Side-chain changes in a minibinder against an HPt domain

The target was an HPt domain-containing protein from Pirellulaceae.

Target sequence: MSLLNQSQRAQFSDALTRVGGDEEILIALAEMAAEDAPPMLDQLQGQVQAEQWGAVAQTAHALKGLLSAFETGPPVEELQPLIDAARSSQGEAAHAVFGDLRPSLQSLVGQVRRLTESTESPSVDRLRKL

Starting binder sequence: SDEAREFREESLEILKGLVEYYRRVLRAFRAGDDEEFEALPEGLDEAIGLIRFLAEHAPPIIGPDVFDYLEDRLRRFMEEYRRR

In silico complex, binder last:
């Protein structure tokens, strides 16, 4: 019996394979990411807008690490060019890369958050089993 | 090979334990559960050792960047604990 719907299993099939097909492991990782990734993406956006390139590199690196549990290709791999541009203080490049990347990152973060929703509704039975 | 399959299965069990440890830490932090926080320092070094073991020996399970993130996040929880 699967905890994920067919679209989710297709989208995260590589991530599922990496965790041995264990959807509970993937969902638990998604709970971590649902807590951390939205504020990190907001922070990254503010840092890019403020041109704080040292902070951009640090936040983008952390976000890349977190999201790589779910996706190792685009848009996650494209955080590396942002990191590189920020470390070189290449502001125009960093703005362009982040601007292109932001909608896809927002979409991925939203899809990762939805993985946690598959176990929350109805969550009463899970609480009673504790 | 059978040995590789067994190692992967053992590595997945370790990962499952680490994720469960992280979820305990997160729940305790959100709830302000001081009893759970008293256990955090005792488990942290073991959890970090297991993260480093998986990062070195079992990279196909999840990417090495994820293990770096997990270690850094657990250390940040410890730093926040020390400030309380």
């Amino acid at each position: 019996m699967s905890l994920l719907n067919q679209s989710q299993r297709a989208q995260f099939s590589d991530a599922l394979t990496r965790v041995g097909g264990d959807e509970e492991i993937l969902i638990a990782l998604a709970e971590m990411a649902a807590e951390d990734a939205p504020p990190m993406l907001d922070q990254l956006q503010g840092q890019v807008q403020a041109e704080q390139w040292g902070a951009v590199a640090q936040t983008a690196h952390a976000l890349k690490g977190l999201l790589s549990a779910f996706e190792t290709g685009p848009p996650v791999e494209e955080l590396q060019p942002l990191i590189d541009a920020a470390r070189s203080s290449q502001g125009e490049a960093a703005h362009a890369v982040f601007g292109d990347l932001r909608p896809s990152l927002q979409s991925l973060v939203g899809q990762v958050r939805r993985l946690t929703e598959s176990t929350e509704s109805p969550s009463v039975d899970r609480l009673r089993k504790l | 090979s059978d040995e590789a399959r067994e190692f992967r299965e053992e590595s997945l069990e370790i990962l499952k334990g680490l994720v469960e440890y992280y979820r305990r830490v997160l729940r305790a932090f959100r709830a302000g559960d001081d009893e759970e926080f008293e256990a955090l320092p005792e488990g942290l070094d073991e959890a970090i050792g297991l993260i480093r073991f998986l990062a070195e020996h079992a990279p196909p399970i999840i990417g090495p960047d994820v293990f770096d993130y997990l270690e850094d996040r657990l250390r940040r929880f410890m730093e926040e604990y020390r400030r309380r």

All structures and outcomes described here were computed, and none was confirmed by experiment.

The first variant carried Val66Leu, and predicted binding was roughly preserved. In the binder's third helix, valine had rested against target Ser68 and Ala69, while leucine kept only Ala69. Elsewhere, binder Lys16 gained a salt bridge to target Glu24, perhaps offsetting the loss. The starting design remained the current lead.

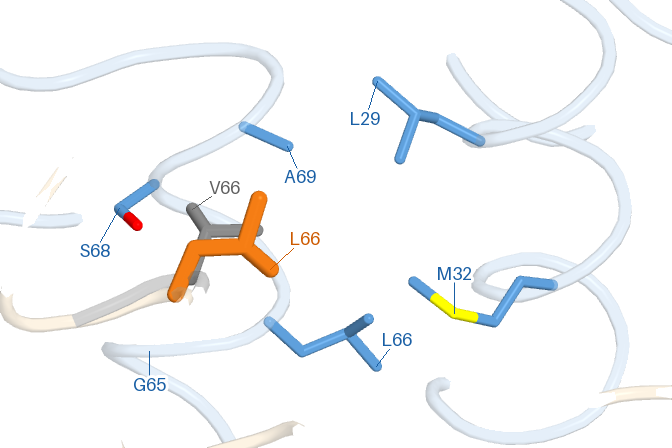
Val66Leu near target Ser68 and Ala69, with the old side chain gray, the new one orange and target residues blue. Throughout, dashed lines are the polar contacts of just the one model drawn; the discussion ignores those that don't recur across predictions.

Carrying Leu15Tyr and Leu70Arg, the binder was predicted to attach far less firmly. Its Leu15, in the first helix, had lain against target Ile25, and its Leu70, in the third, against target Met32. The variant could not be placed reliably. Added bulk or charge probably disrupted these hydrophobic contacts, though neither change was tested alone.

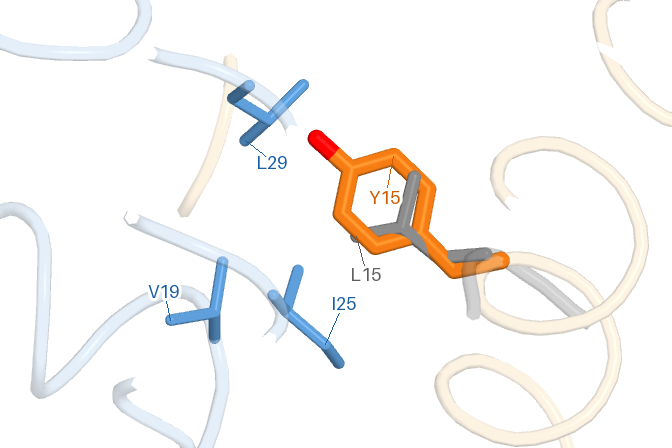
Leu15Tyr overlaid on the earlier design's pose, beside target Val19, Ile25 and Leu29.

Next came Ile62Tyr, which worsened modelled binding. The isoleucine, in a binder loop, had only grazed target Arg18 and Val19. Tyrosine settled against that arginine, but binder Arg8 lost its hydrogen bond to the same residue's backbone, and binder Leu26 left target Glu35. Accommodating the ring may have cost more than it returned.

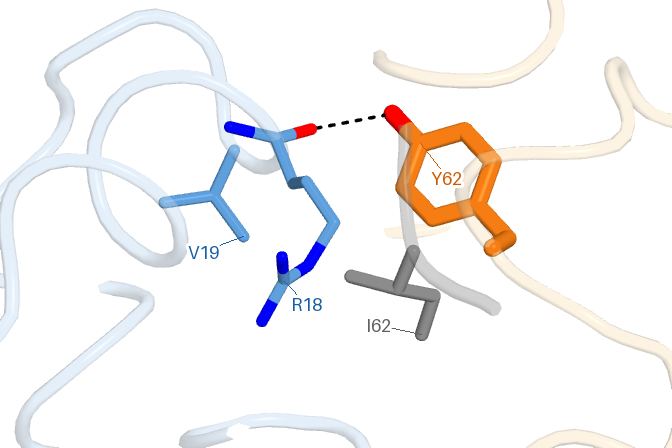
Ile62Tyr with target Arg18 and Val19.

The binder bearing Lys16Asn and Asp65Asn was predicted to engage less tightly than the current lead. Its Asn16, in the first helix, still met target Ile25, but Asn65, in the third, gave up the salt bridge to target Lys64 and merely brushed target His61 and Gly65. Either lost charge could have mattered.

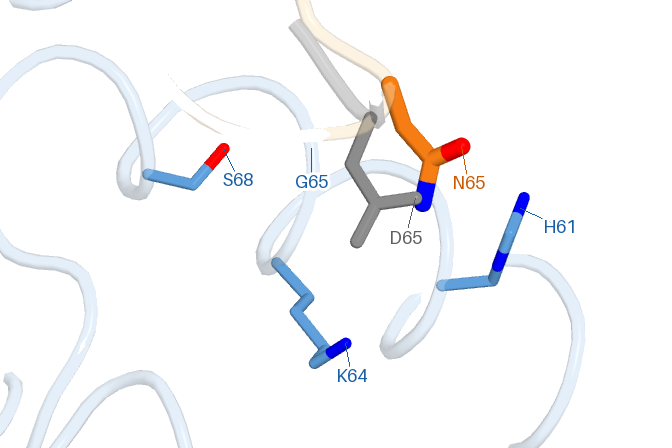
Asp65Asn with target His61, Lys64 and Gly65.

With Val19Thr and Leu70Lys, computed binding was greatly diminished. Binder Val19, in the first helix, had nestled against target Ala28 and Leu29, and binder Leu70 against target Met32. No dependable arrangement emerged for the variant. Both changes brought polar groups to a nonpolar surface, a likely source of trouble, but their shares could not be separated.

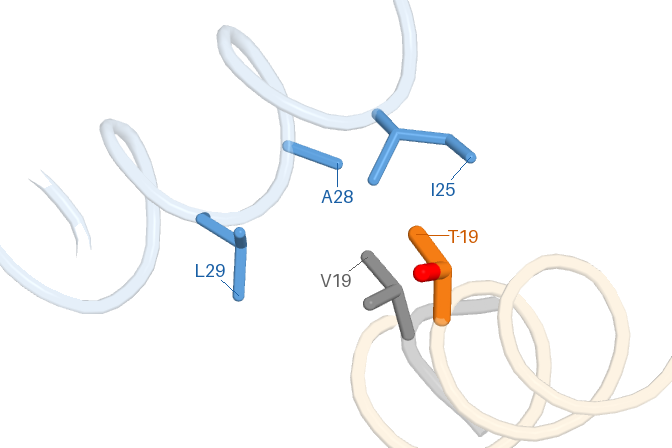
Val19Thr overlaid on the earlier design's pose, beside target Ile25, Ala28 and Leu29.

Carrying Arg8His, the binder was expected to attach about as firmly as before. The first-helix arginine had hydrogen-bonded to the backbone of target Thr17 and Arg18, whereas histidine found no lasting partner. Those bonds apparently added little, and the change was not kept.

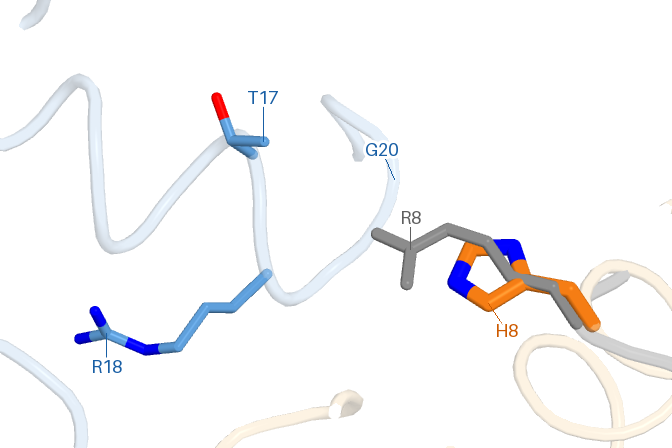
Arg8His with target Thr17, Arg18 and Gly20.

Then came Arg73Ile, which weakened predicted binding. From the third helix, the arginine had formed a salt bridge with target Asp36. With isoleucine the binder's placement was uncertain, but a plausible reading is that the acidic residue needed a partner that a hydrocarbon could not supply.

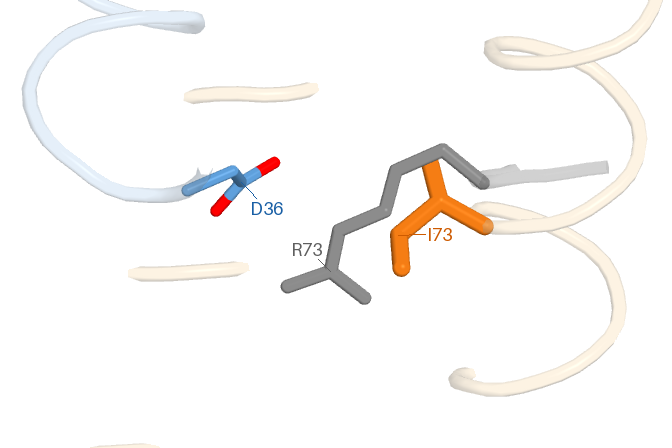
Arg73Ile with target Asp36.

The binder bearing Val19Glu was modelled as engaging far less tightly than the current lead. Valine's fit against target Ala28 and Leu29 gave way to a complex with no trustworthy geometry. Burying a carboxylate there would probably strip it of water without compensation, and this time position 19 alone accounted for the loss.

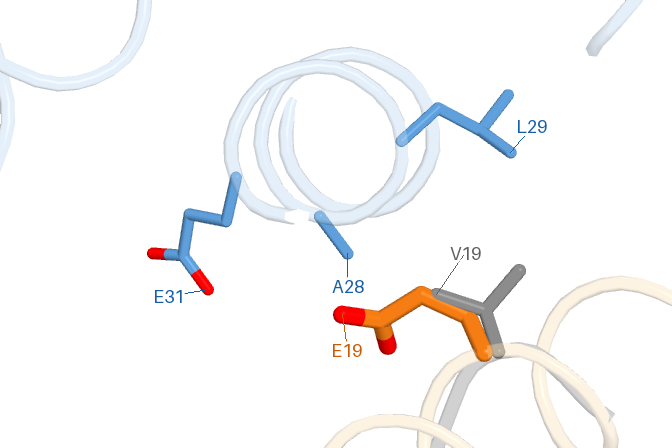
Val19Glu overlaid on the earlier design's pose, beside target Ala28, Leu29 and Glu31.

With Tyr69Ala, predicted binding was diminished. The third-helix tyrosine had lodged among target Met32, Met40, Ala62 and Leu66 and hydrogen-bonded to target Asp36. Alanine scarcely reached Leu66, presumably leaving the pocket unfilled. Binder Asp65 also traded its bridge to target Lys64 for contact with Gly65, and binder Val66 left target Ser68. A new bridge from binder Arg73 to target Glu35 did not make up the difference.

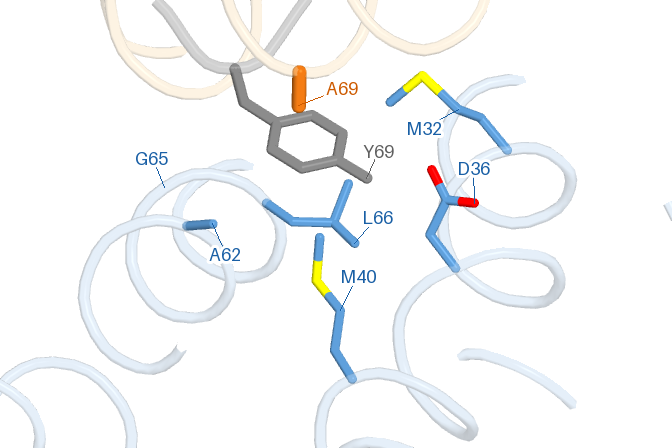
Tyr69Ala with target Met32, Asp36, Met40, Ala62 and Leu66.

Carrying Arg8Phe and Ile62Ala, the binder was predicted to attach more firmly. Phenylalanine exchanged the arginine's hydrogen bonds for a place against target Gly20. In the loop, isoleucine's glancing contacts gave way to a hydrogen bond between the backbones of binder Ala62 and target Arg18, perhaps because the smaller residue allowed a closer approach. Binder Leu12, Lys16 and Tyr22 gained contacts with target Ile25, Glu24 and Asp36, respectively, while binder Val19, Arg23 and Val66 lost theirs with target Leu29, Ala28 and Ser68. Neither change could be credited alone, and the variant with both became the current lead.

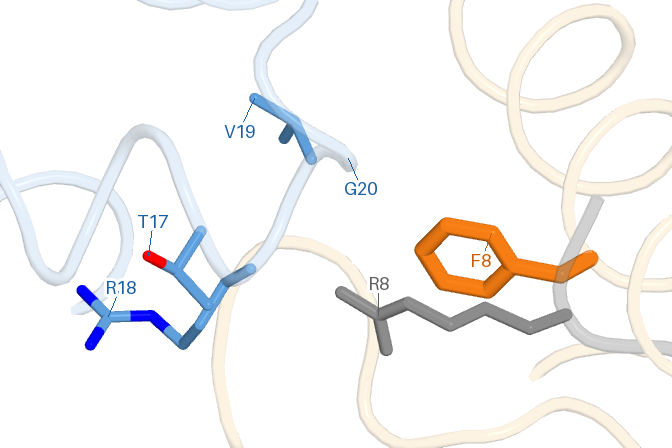
Arg8Phe with target Thr17, Arg18 and Gly20.

The next variant combined Pro60Glu and Gly63Pro, which greatly improved modelled binding. Position 60, in the binder loop, only skimmed target Arg18 before and after. Nearby, Gly63 had made faint contact with target Arg18 and Ser68, whereas proline pressed against both and against Thr72. Binder Val19 also regained target Leu29. Proline may have added surface while stiffening the loop, although its effect was not isolated. Both changes were carried forward.

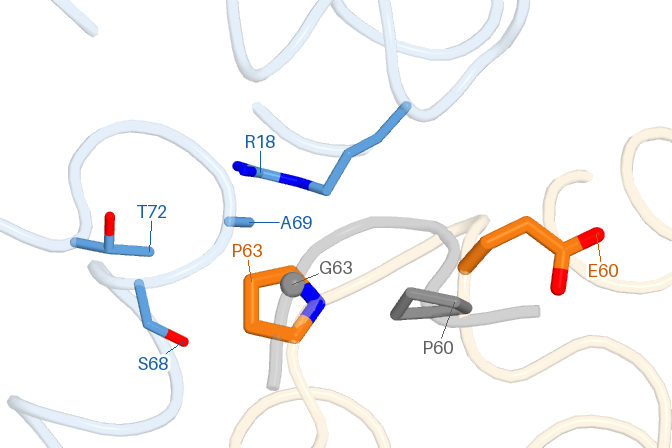
Gly63Pro and Pro60Glu with target Arg18, Ser68 and Thr72.

The binder bearing Pro63Asn and Tyr69Met was predicted to engage far less tightly than the current lead. It lacked both the proline ring against target Arg18, Ser68 and Thr72 and the tyrosine that bonded to target Asp36 and lay against Met40, Ala62 and Leu66. The new side chains could not be located with confidence, and either loss might have dominated.

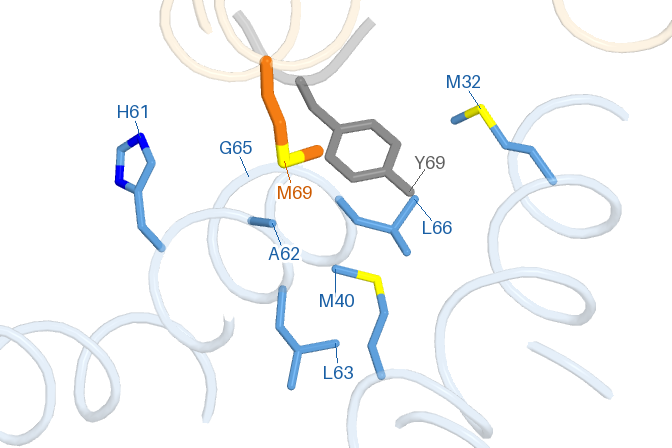
Tyr69Met overlaid on the earlier design's pose, beside target Met32, Met40, Ala62 and Leu66.

With Phe8Ile, computed binding was essentially preserved. Phenylalanine had leaned on target Gly20, while isoleucine made no consistent contact. As with histidine earlier, this suggested a tolerant position. The current lead kept Phe8.

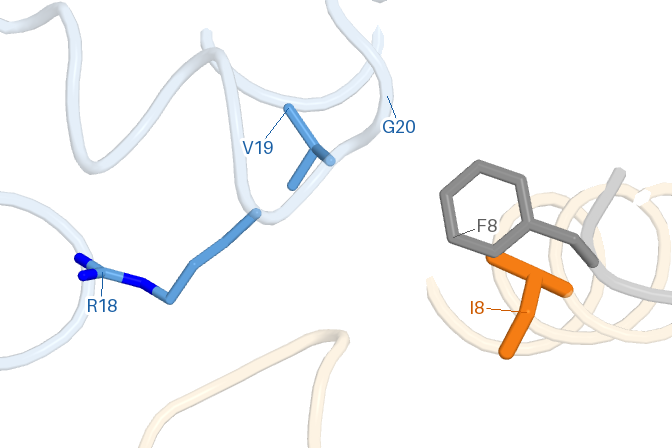
Phe8Ile with target Arg18, Val19 and Gly20.

Carrying Leu26Ser, the binder was expected to attach more firmly. The first-helix leucine had sat against target Glu35, and serine only lightly touched target Asp36. A small polar residue may suit this acidic patch better, though no new bond explained the gain. This variant became the current lead.

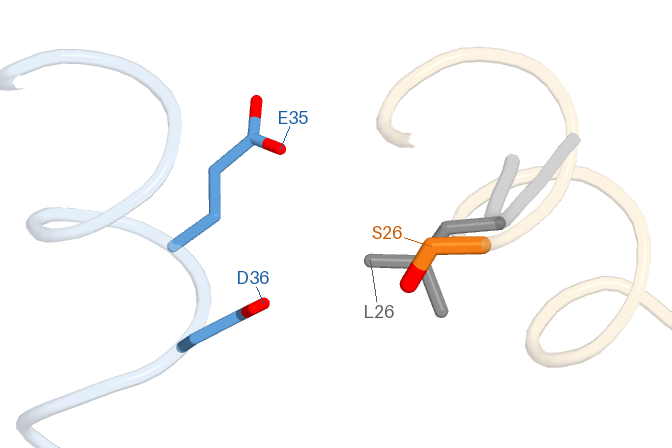
Leu26Ser with target Glu35 and Asp36.

Asp68Glu followed, and left predicted binding much as it was. The third-helix aspartate had no stable partner on the target, while the longer glutamate hydrogen-bonded to target His61. Competition from water may have made that bond worth little, and the change was not retained.

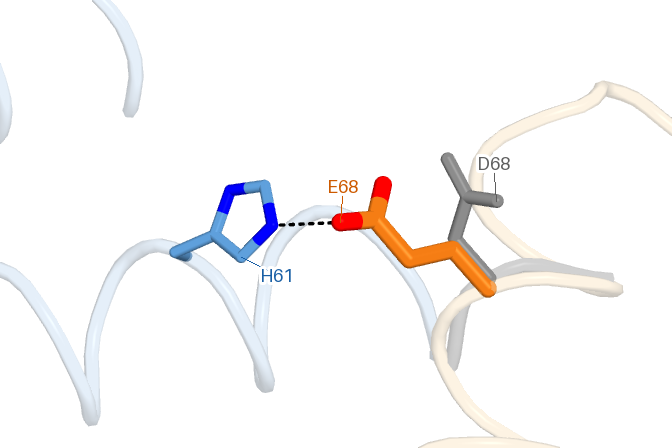
Asp68Glu with target His61.

The binder bearing Asp65Thr was modelled as engaging about as tightly as the current lead. A hydrogen bond to target Ser68 replaced the salt bridge to target Lys64, suggesting that one polar contact could stand in for the other. Asp65 stayed in place.

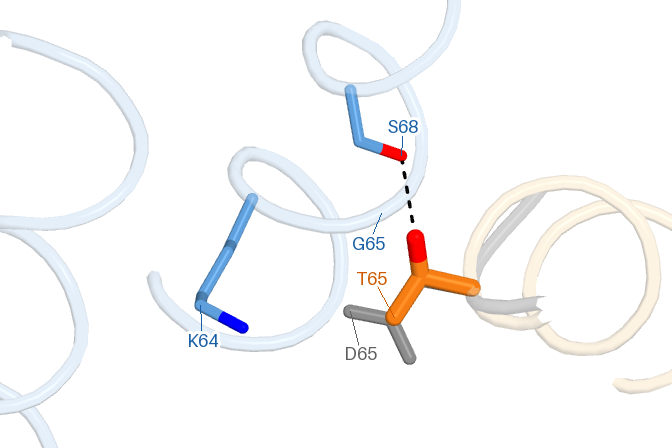
Asp65Thr with target Lys64, Gly65 and Ser68.

With Lys16Leu and Asp68Glu, predicted binding was roughly preserved. Lysine had bridged to target Glu24 and lain along Ile25, whereas leucine just grazed target Ala28. Binder Glu68 again bonded to target His61, and binder Glu13 no longer sat near the like-charged target Asp22. Gains and losses may have cancelled, and neither change was kept.

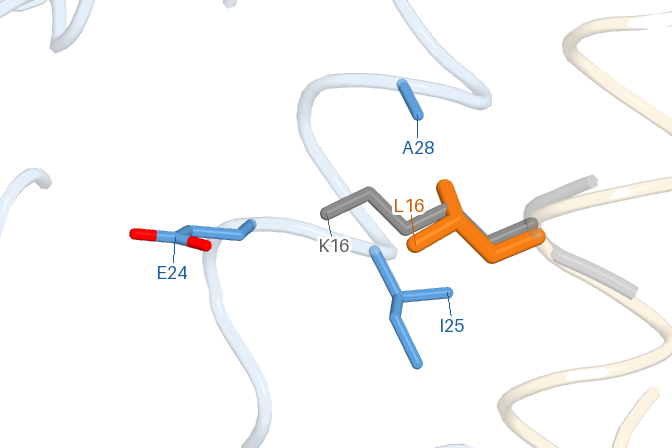
Lys16Leu with target Glu24, Ile25 and Ala28.

The best design overall carried Arg8Phe, Leu26Ser, Pro60Glu, Ile62Ala and Gly63Pro. It was predicted to bind far better than the starting design, through a confidently modelled interface.

Final binder sequence: SDEAREFFEESLEILKGLVEYYRRVSRAFRAGDDEEFEALPEGLDEAIGLIRFLAEHAPEIAPPDVFDYLEDRLRRFMEEYRRR

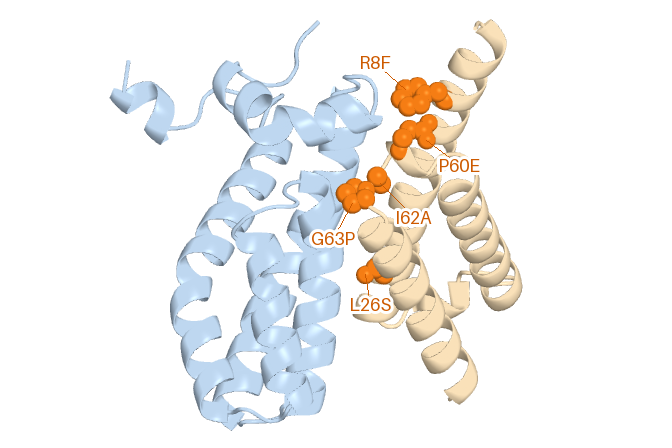
The final complex, with the target pale blue, the binder pale orange and the side chains that differ from the start as orange spheres.

The predictions favored a binder that covered target Ile25, Ala28, Leu29 and Met32 with nonpolar side chains, notably binder Val19 and probably Leu70. They favored tyrosine at binder position 69, where it could both fill the pocket by target Met40, Ala62 and Leu66 and bond to Asp36. In the loop facing target Arg18, they preferred alanine at 62 and proline at 63, though each arrived with a companion change. Opposite target Glu35 and Asp36, they favored a small polar residue at binder position 26 and arginine over isoleucine at 73, although that arginine's salt bridge was not among the final contacts.

The predictions disfavored a negative charge at binder position 19, a bulky ring at 62 and removal of the ring at 69, as well as both paired changes that put a positive charge at 70. Binder positions 8, 65, 66 and 68 allowed some latitude, and an extra peripheral hydrogen bond did not by itself improve predicted binding.